Biochemist: What are the two sequences?

Structural biologist: The target is an HTH cro/C1-type domain-containing protein: MSIKEAIDFLKQRGRFDSYAALARAAGMDRIRMQNIRAGVASPSVKEEFALAEACGMKPADAVALLEAAKDPESRSFWKKYSEVFRRPLNAPNRGRLLKA

The starting nanobody, numbered sequentially rather than by an antibody scheme, is: QVQLVESGGGLVQAGGSLRLSCAASGSVSSIASIGWYRQAPGKERELVAAIIISTGNTYYADSVKGRFTISRDNAKNTVYLQMNSLKPEDTAVYYCAAEIKSTGRLYWGQGTQVTVSS

Biochemist: Where does it sit?

Structural biologist: On the target's helical residues R30, I31, R32, Q34, N35 and A38, and the loop that follows, G39 to A41. In the nanobody's framework, Y37 and W108 pack against I31, Y37 hydrogen-bonds to N35, and E44 forms a salt bridge with R30. In CDR2, A50, I52 and Y59 meet V40, with Y59 also covering A38. In CDR3, E99 pairs with R32 and L106 rests on I31.

The structures and all changes in binding come from computation, with nothing measured. Each design is compared with the template, meaning the best one so far.

Biochemist: What does L106V do in CDR3?

Structural biologist: It ranks far worse. The binder's leucine lies against the target's I31, and with valine no reliable complex is predicted. A shorter side chain, branched close to the backbone, may fit this spot poorly.

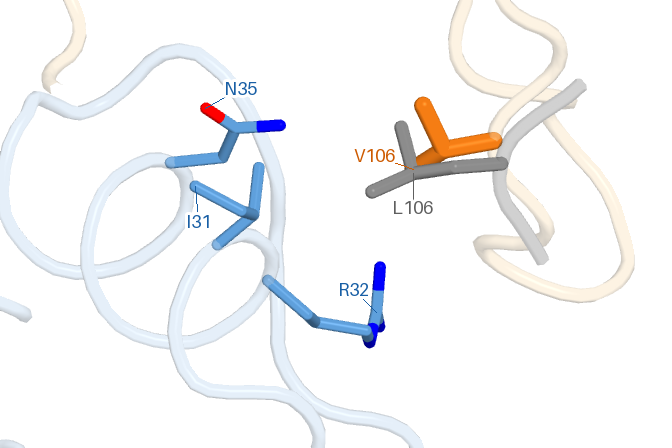
L106V near target I31, R32 and N35, with the old side chain gray, the new one orange and target residues blue. These views use one predicted model apiece and draw its polar contacts as dashes; the description keeps to bonds found in a majority of the models.

Biochemist: And G104A, in the same loop?

Structural biologist: That is expected to enhance affinity, and it becomes the template. Glycine only grazes the target's R32, whereas alanine packs against it. Arginine offers a hydrocarbon stretch as well as a charge, and the added methyl probably takes advantage of that.

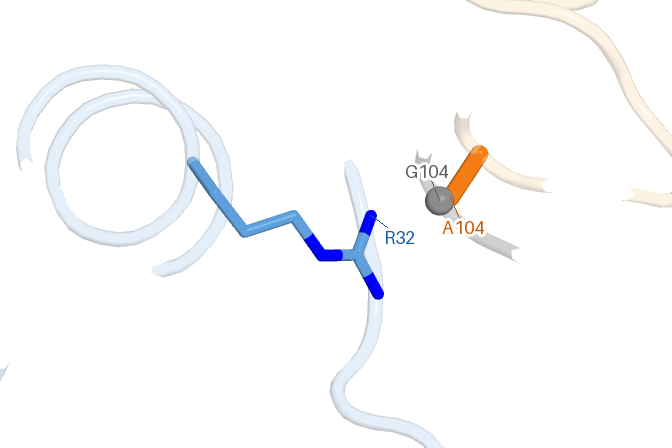
G104A beside target R32.

Biochemist: What about A50Y+E99R+L106T?

Structural biologist: The design ranks far worse, with no dependable pose. It puts a large ring where alanine meets the target's V40, turns R32's salt-bridge partner positive, and places a polar group by I31. Any of these could be responsible.

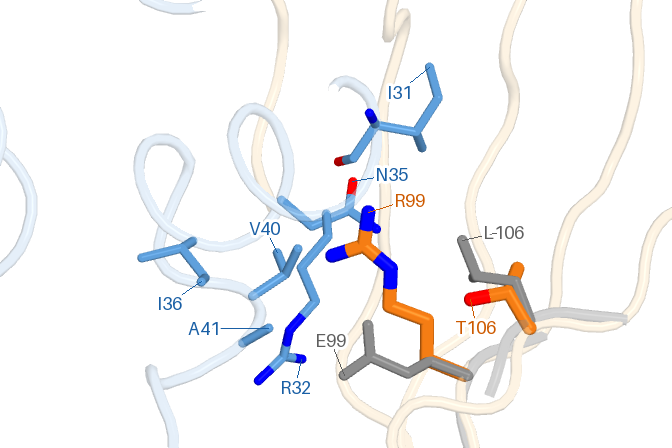
E99R and L106T laid onto the template's pose, with target I31, R32, N35, I36, V40 and A41.

Biochemist: How does S33A fare in CDR1?

Structural biologist: Worse than the template. Serine and alanine both just brush the target's V40, so the contacts don't explain the drop.

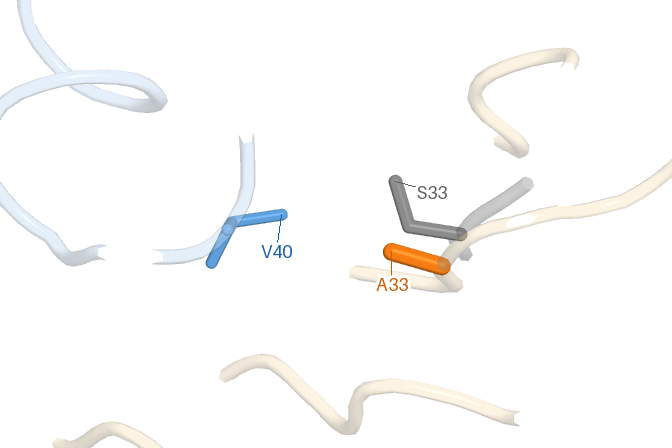
S33A next to target V40.

Biochemist: And S33I+E99S+L106W?

Structural biologist: Predicted affinity falls sharply, and the binder has no convincing placement. Serine cannot keep glutamate's salt bridge to the target's R32, tryptophan may crowd I31, and isoleucine adds bulk near V40. Their effects can't be separated.

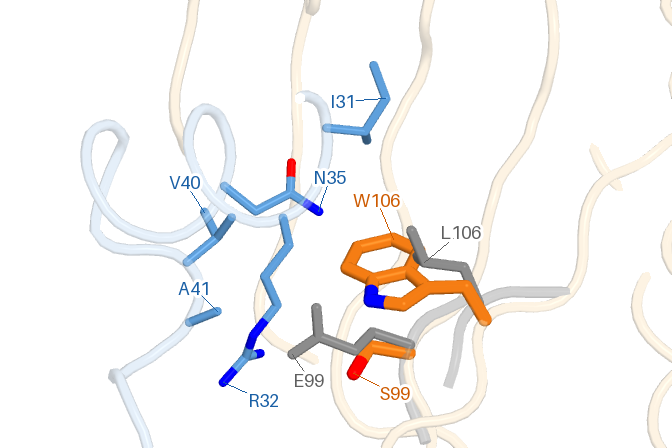
L106W and E99S laid onto the template's pose, with target I31, R32, N35, V40 and A41.

Biochemist: What happens with S33D?

Structural biologist: It ranks far worse. Serine's light touch on the target's V40 gives way to an uncertain pose. A carboxylate is costly to pull out of water, and valine presumably offers nothing in return.

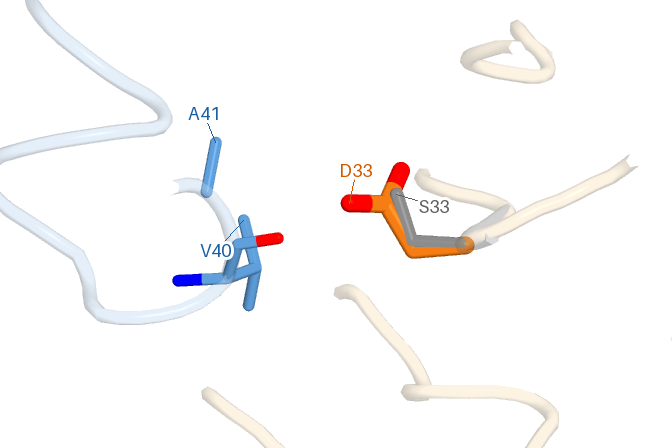
S33D laid onto the template's pose, with target V40 and A41.

Biochemist: Take Y59N+A104G+L106I.

Structural biologist: This is expected to reduce affinity greatly, and no trustworthy complex emerges. The ring over the target's A38 goes, the methyl against R32 goes, and the branch beside I31 moves. Reverting to glycine undoes an earlier gain, but the full loss can't be assigned to one substitution.

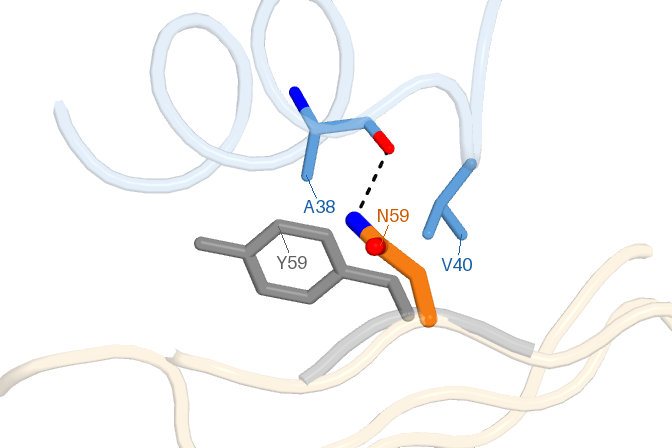
Y59N with target A38 and V40.

Biochemist: How about Y59M+E99R+A104S?

Structural biologist: It ranks far below the template, without a settled pose. Arginine at binder position 99 would face the target's R32, so repulsion is plausible. However, the design also gives up the ring on A38 and adds a hydroxyl beside R32, which leaves the cause open.

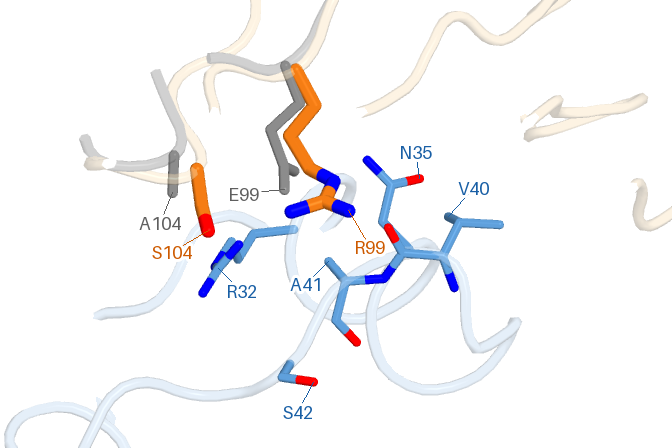
E99R and A104S laid onto the template's pose, with target R32, N35, V40, A41 and S42.

Biochemist: And S33T+Y59F+A104N?

Structural biologist: This design ranks better, and all three substitutions pass into the template. Threonine packs against the target's V40 and hydrogen-bonds to its backbone, where serine hardly made contact. Phenylalanine keeps tyrosine's contact with A38, and asparagine keeps alanine's with R32. The binder's R45 also gains packing on I31. The closer fit at V40 is an appealing explanation, but no substitution is isolated here.

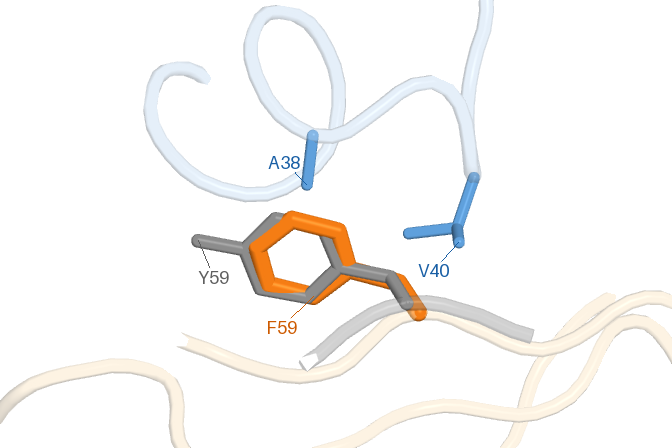
Y59F with target A38 and V40.

Biochemist: What does L106P do?

Structural biologist: It is expected to reduce affinity substantially. Leucine's packing on the target's I31 disappears, and proline finds no consistent partner. The binder's L47 also stops packing against Q34. Proline constrains the backbone, so it may disturb the loop and the way the nanobody sits.

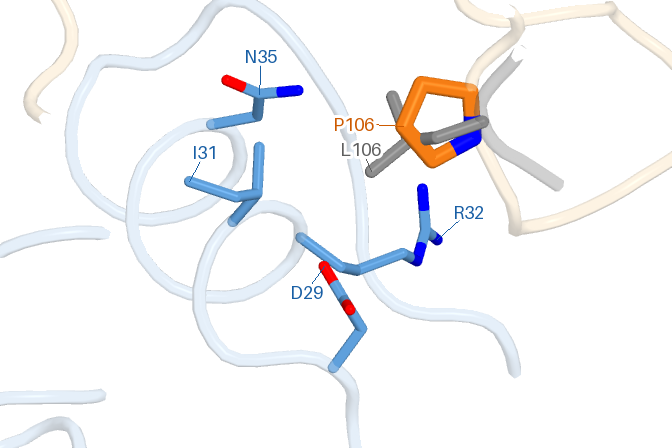
L106P with target D29, I31, R32 and N35.

Biochemist: And L106M?

Structural biologist: The ranking is essentially unchanged, so the template keeps leucine. Methionine packs against the target's I31 as leucine does. Both are hydrophobic, fairly long and unbranched next to the backbone, which may be why they suit a place where valine and proline fare badly.

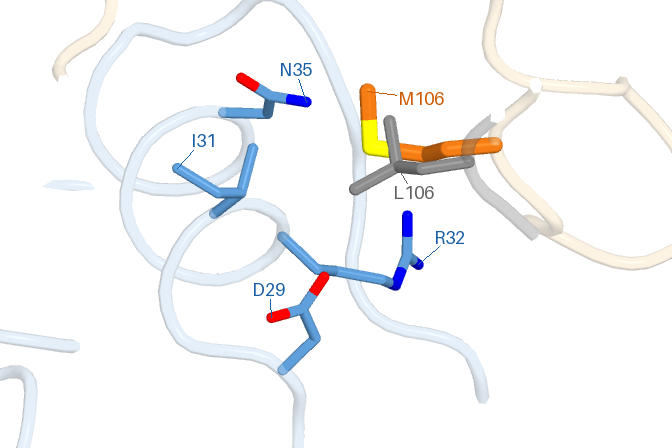
L106M with target D29, I31, R32 and N35.

Biochemist: What about F59Q in CDR2?

Structural biologist: Far worse in the ranking. Phenylalanine covers the target's A38, while glutamine touches V40 instead, and the binder's R45 loses its packing on I31. A flat, largely nonpolar ring probably suits alanine's methyl better than a flexible amide does.

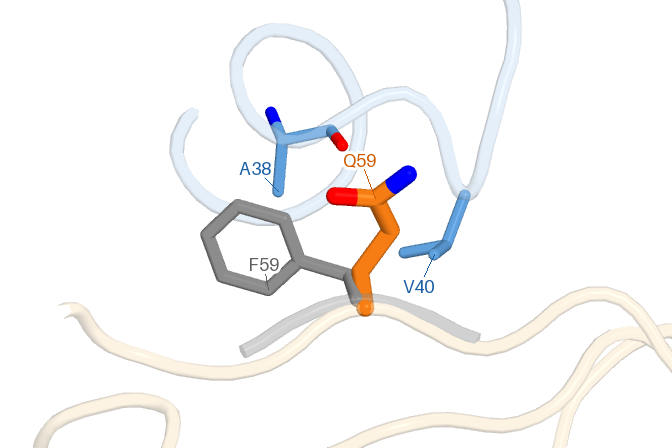
F59Q with target A38 and V40.

Biochemist: How does A50Y fare alone?

Structural biologist: It ranks far worse. Alanine sits against the target's V40, and with tyrosine the pose becomes unreliable, probably for lack of room. This substitution could therefore have been enough to account for the earlier A50Y+E99R+L106T result, although that came from a different template.

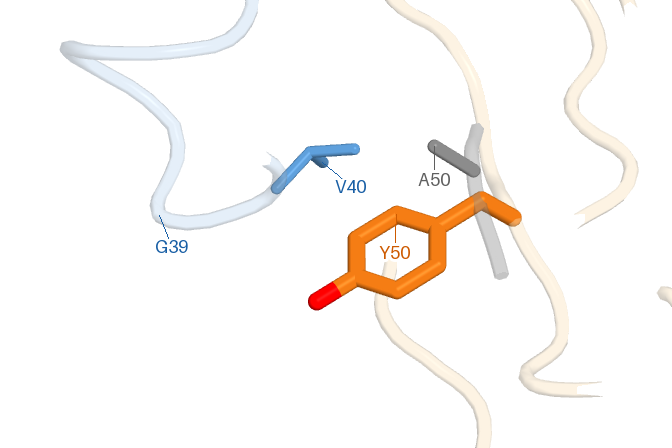
A50Y with target G39 and V40.

Biochemist: And I52A+E99Y+L106I?

Structural biologist: A large loss of affinity is predicted, with no credible placement. Alanine trims the side chain that meets the target's V40. Tyrosine replaces the glutamate that salt-bridges R32 and hydrogen-bonds to N35, and isoleucine changes the shape beside I31. Again, the blame can't be divided.

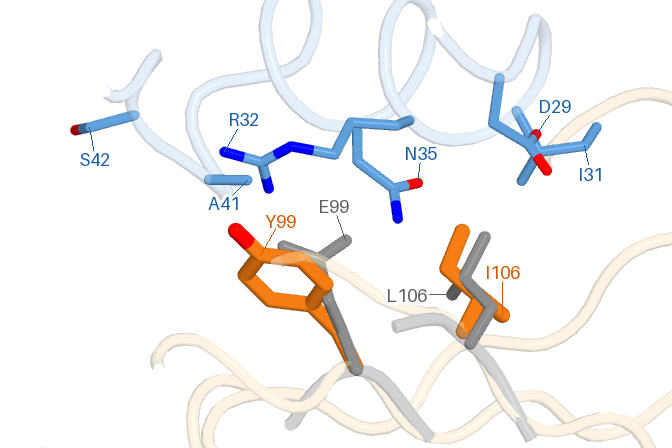
E99Y and L106I laid onto the template's pose, with target D29, I31, R32, N35, A41 and S42.

Biochemist: What comes of T33E?

Structural biologist: It ranks worse, and the nanobody adopts a different pose. Threonine's packing and backbone hydrogen bond at the target's V40 are gone. Glutamate instead packs against and hydrogen-bonds to S18, and forms a salt bridge with R24. Together with aspartate, this suggests that an acid is unwelcome beside V40, and that new polar contacts elsewhere need not compensate.

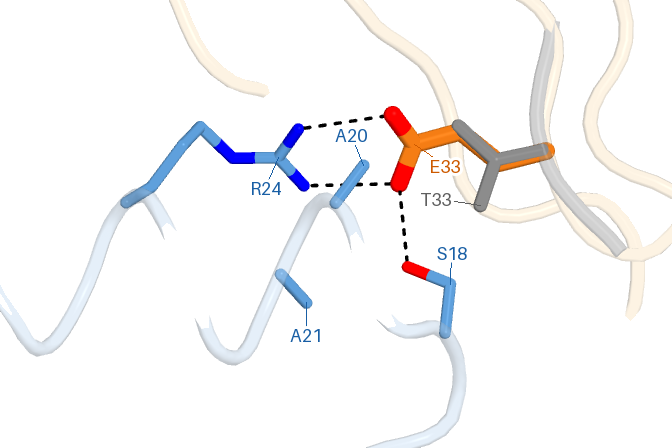
T33E with target S18, A20, A21 and R24, the old binder laid onto the new pose.

Biochemist: And T33F?

Structural biologist: It is expected to enhance affinity, and it is carried forward. Phenylalanine gives up threonine's hydrogen bond but packs against both N35 and V40 on the target. The binder's R45 and L106 lose their packing on I31, and E99 loses its hydrogen bond to N35. The ring's broader coverage seems to outweigh those losses.

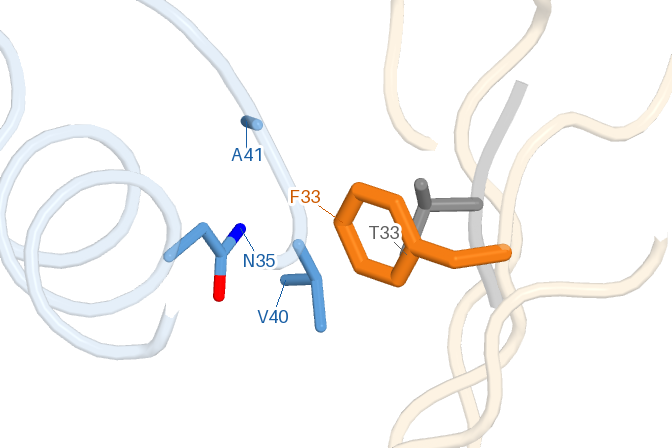
T33F with target N35, V40 and A41.

Biochemist: Which design is best overall?

Structural biologist: That one, which is S33F+Y59F+G104N relative to the start. It ranks far better than the starting nanobody, and its interface is predicted with confidence. Its sequence is: QVQLVESGGGLVQAGGSLRLSCAASGSVSSIAFIGWYRQAPGKERELVAAIIISTGNTFYADSVKGRFTISRDNAKNTVYLQMNSLKPEDTAVYYCAAEIKSTNRLYWGQGTQVTVSS

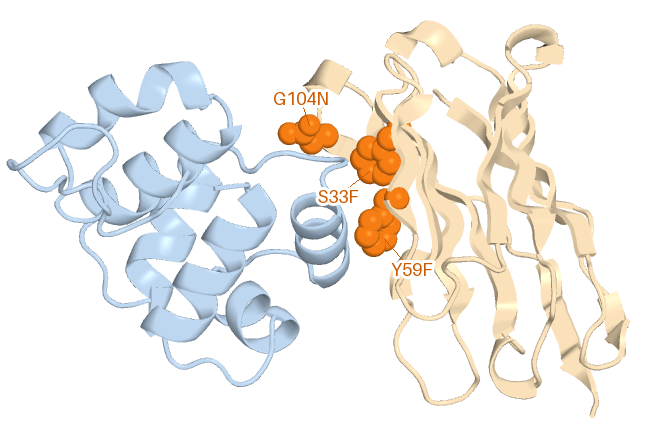
The whole final complex, with the target pale blue, the binder pale orange and side chains that differ from the start as orange spheres.

Biochemist: So what does this target want from a binder?

Structural biologist: The predictions favor nonpolar cover around the target's V40 and A38: phenylalanine at binder position 33, a small alanine at 50 alongside I52, and an aromatic ring at 59. Against the target's R32, they favor a modest side chain at 104, alanine or asparagine, over glycine. The E99 salt bridge looks worth keeping, though E99 is only ever changed in combination.

The binder's framework supplies the rest, unaltered throughout. Y37 and W108 lie on I31, Y37 hydrogen-bonds to N35, E44 and the R45 backbone hold R30, and L47 engages Q34. At 106, leucine or methionine is favored, although leucine no longer packs on I31 in the final complex.

The predictions argue against acids at 33, a bulky ring at 50, glutamine at 59, and valine or proline at 106.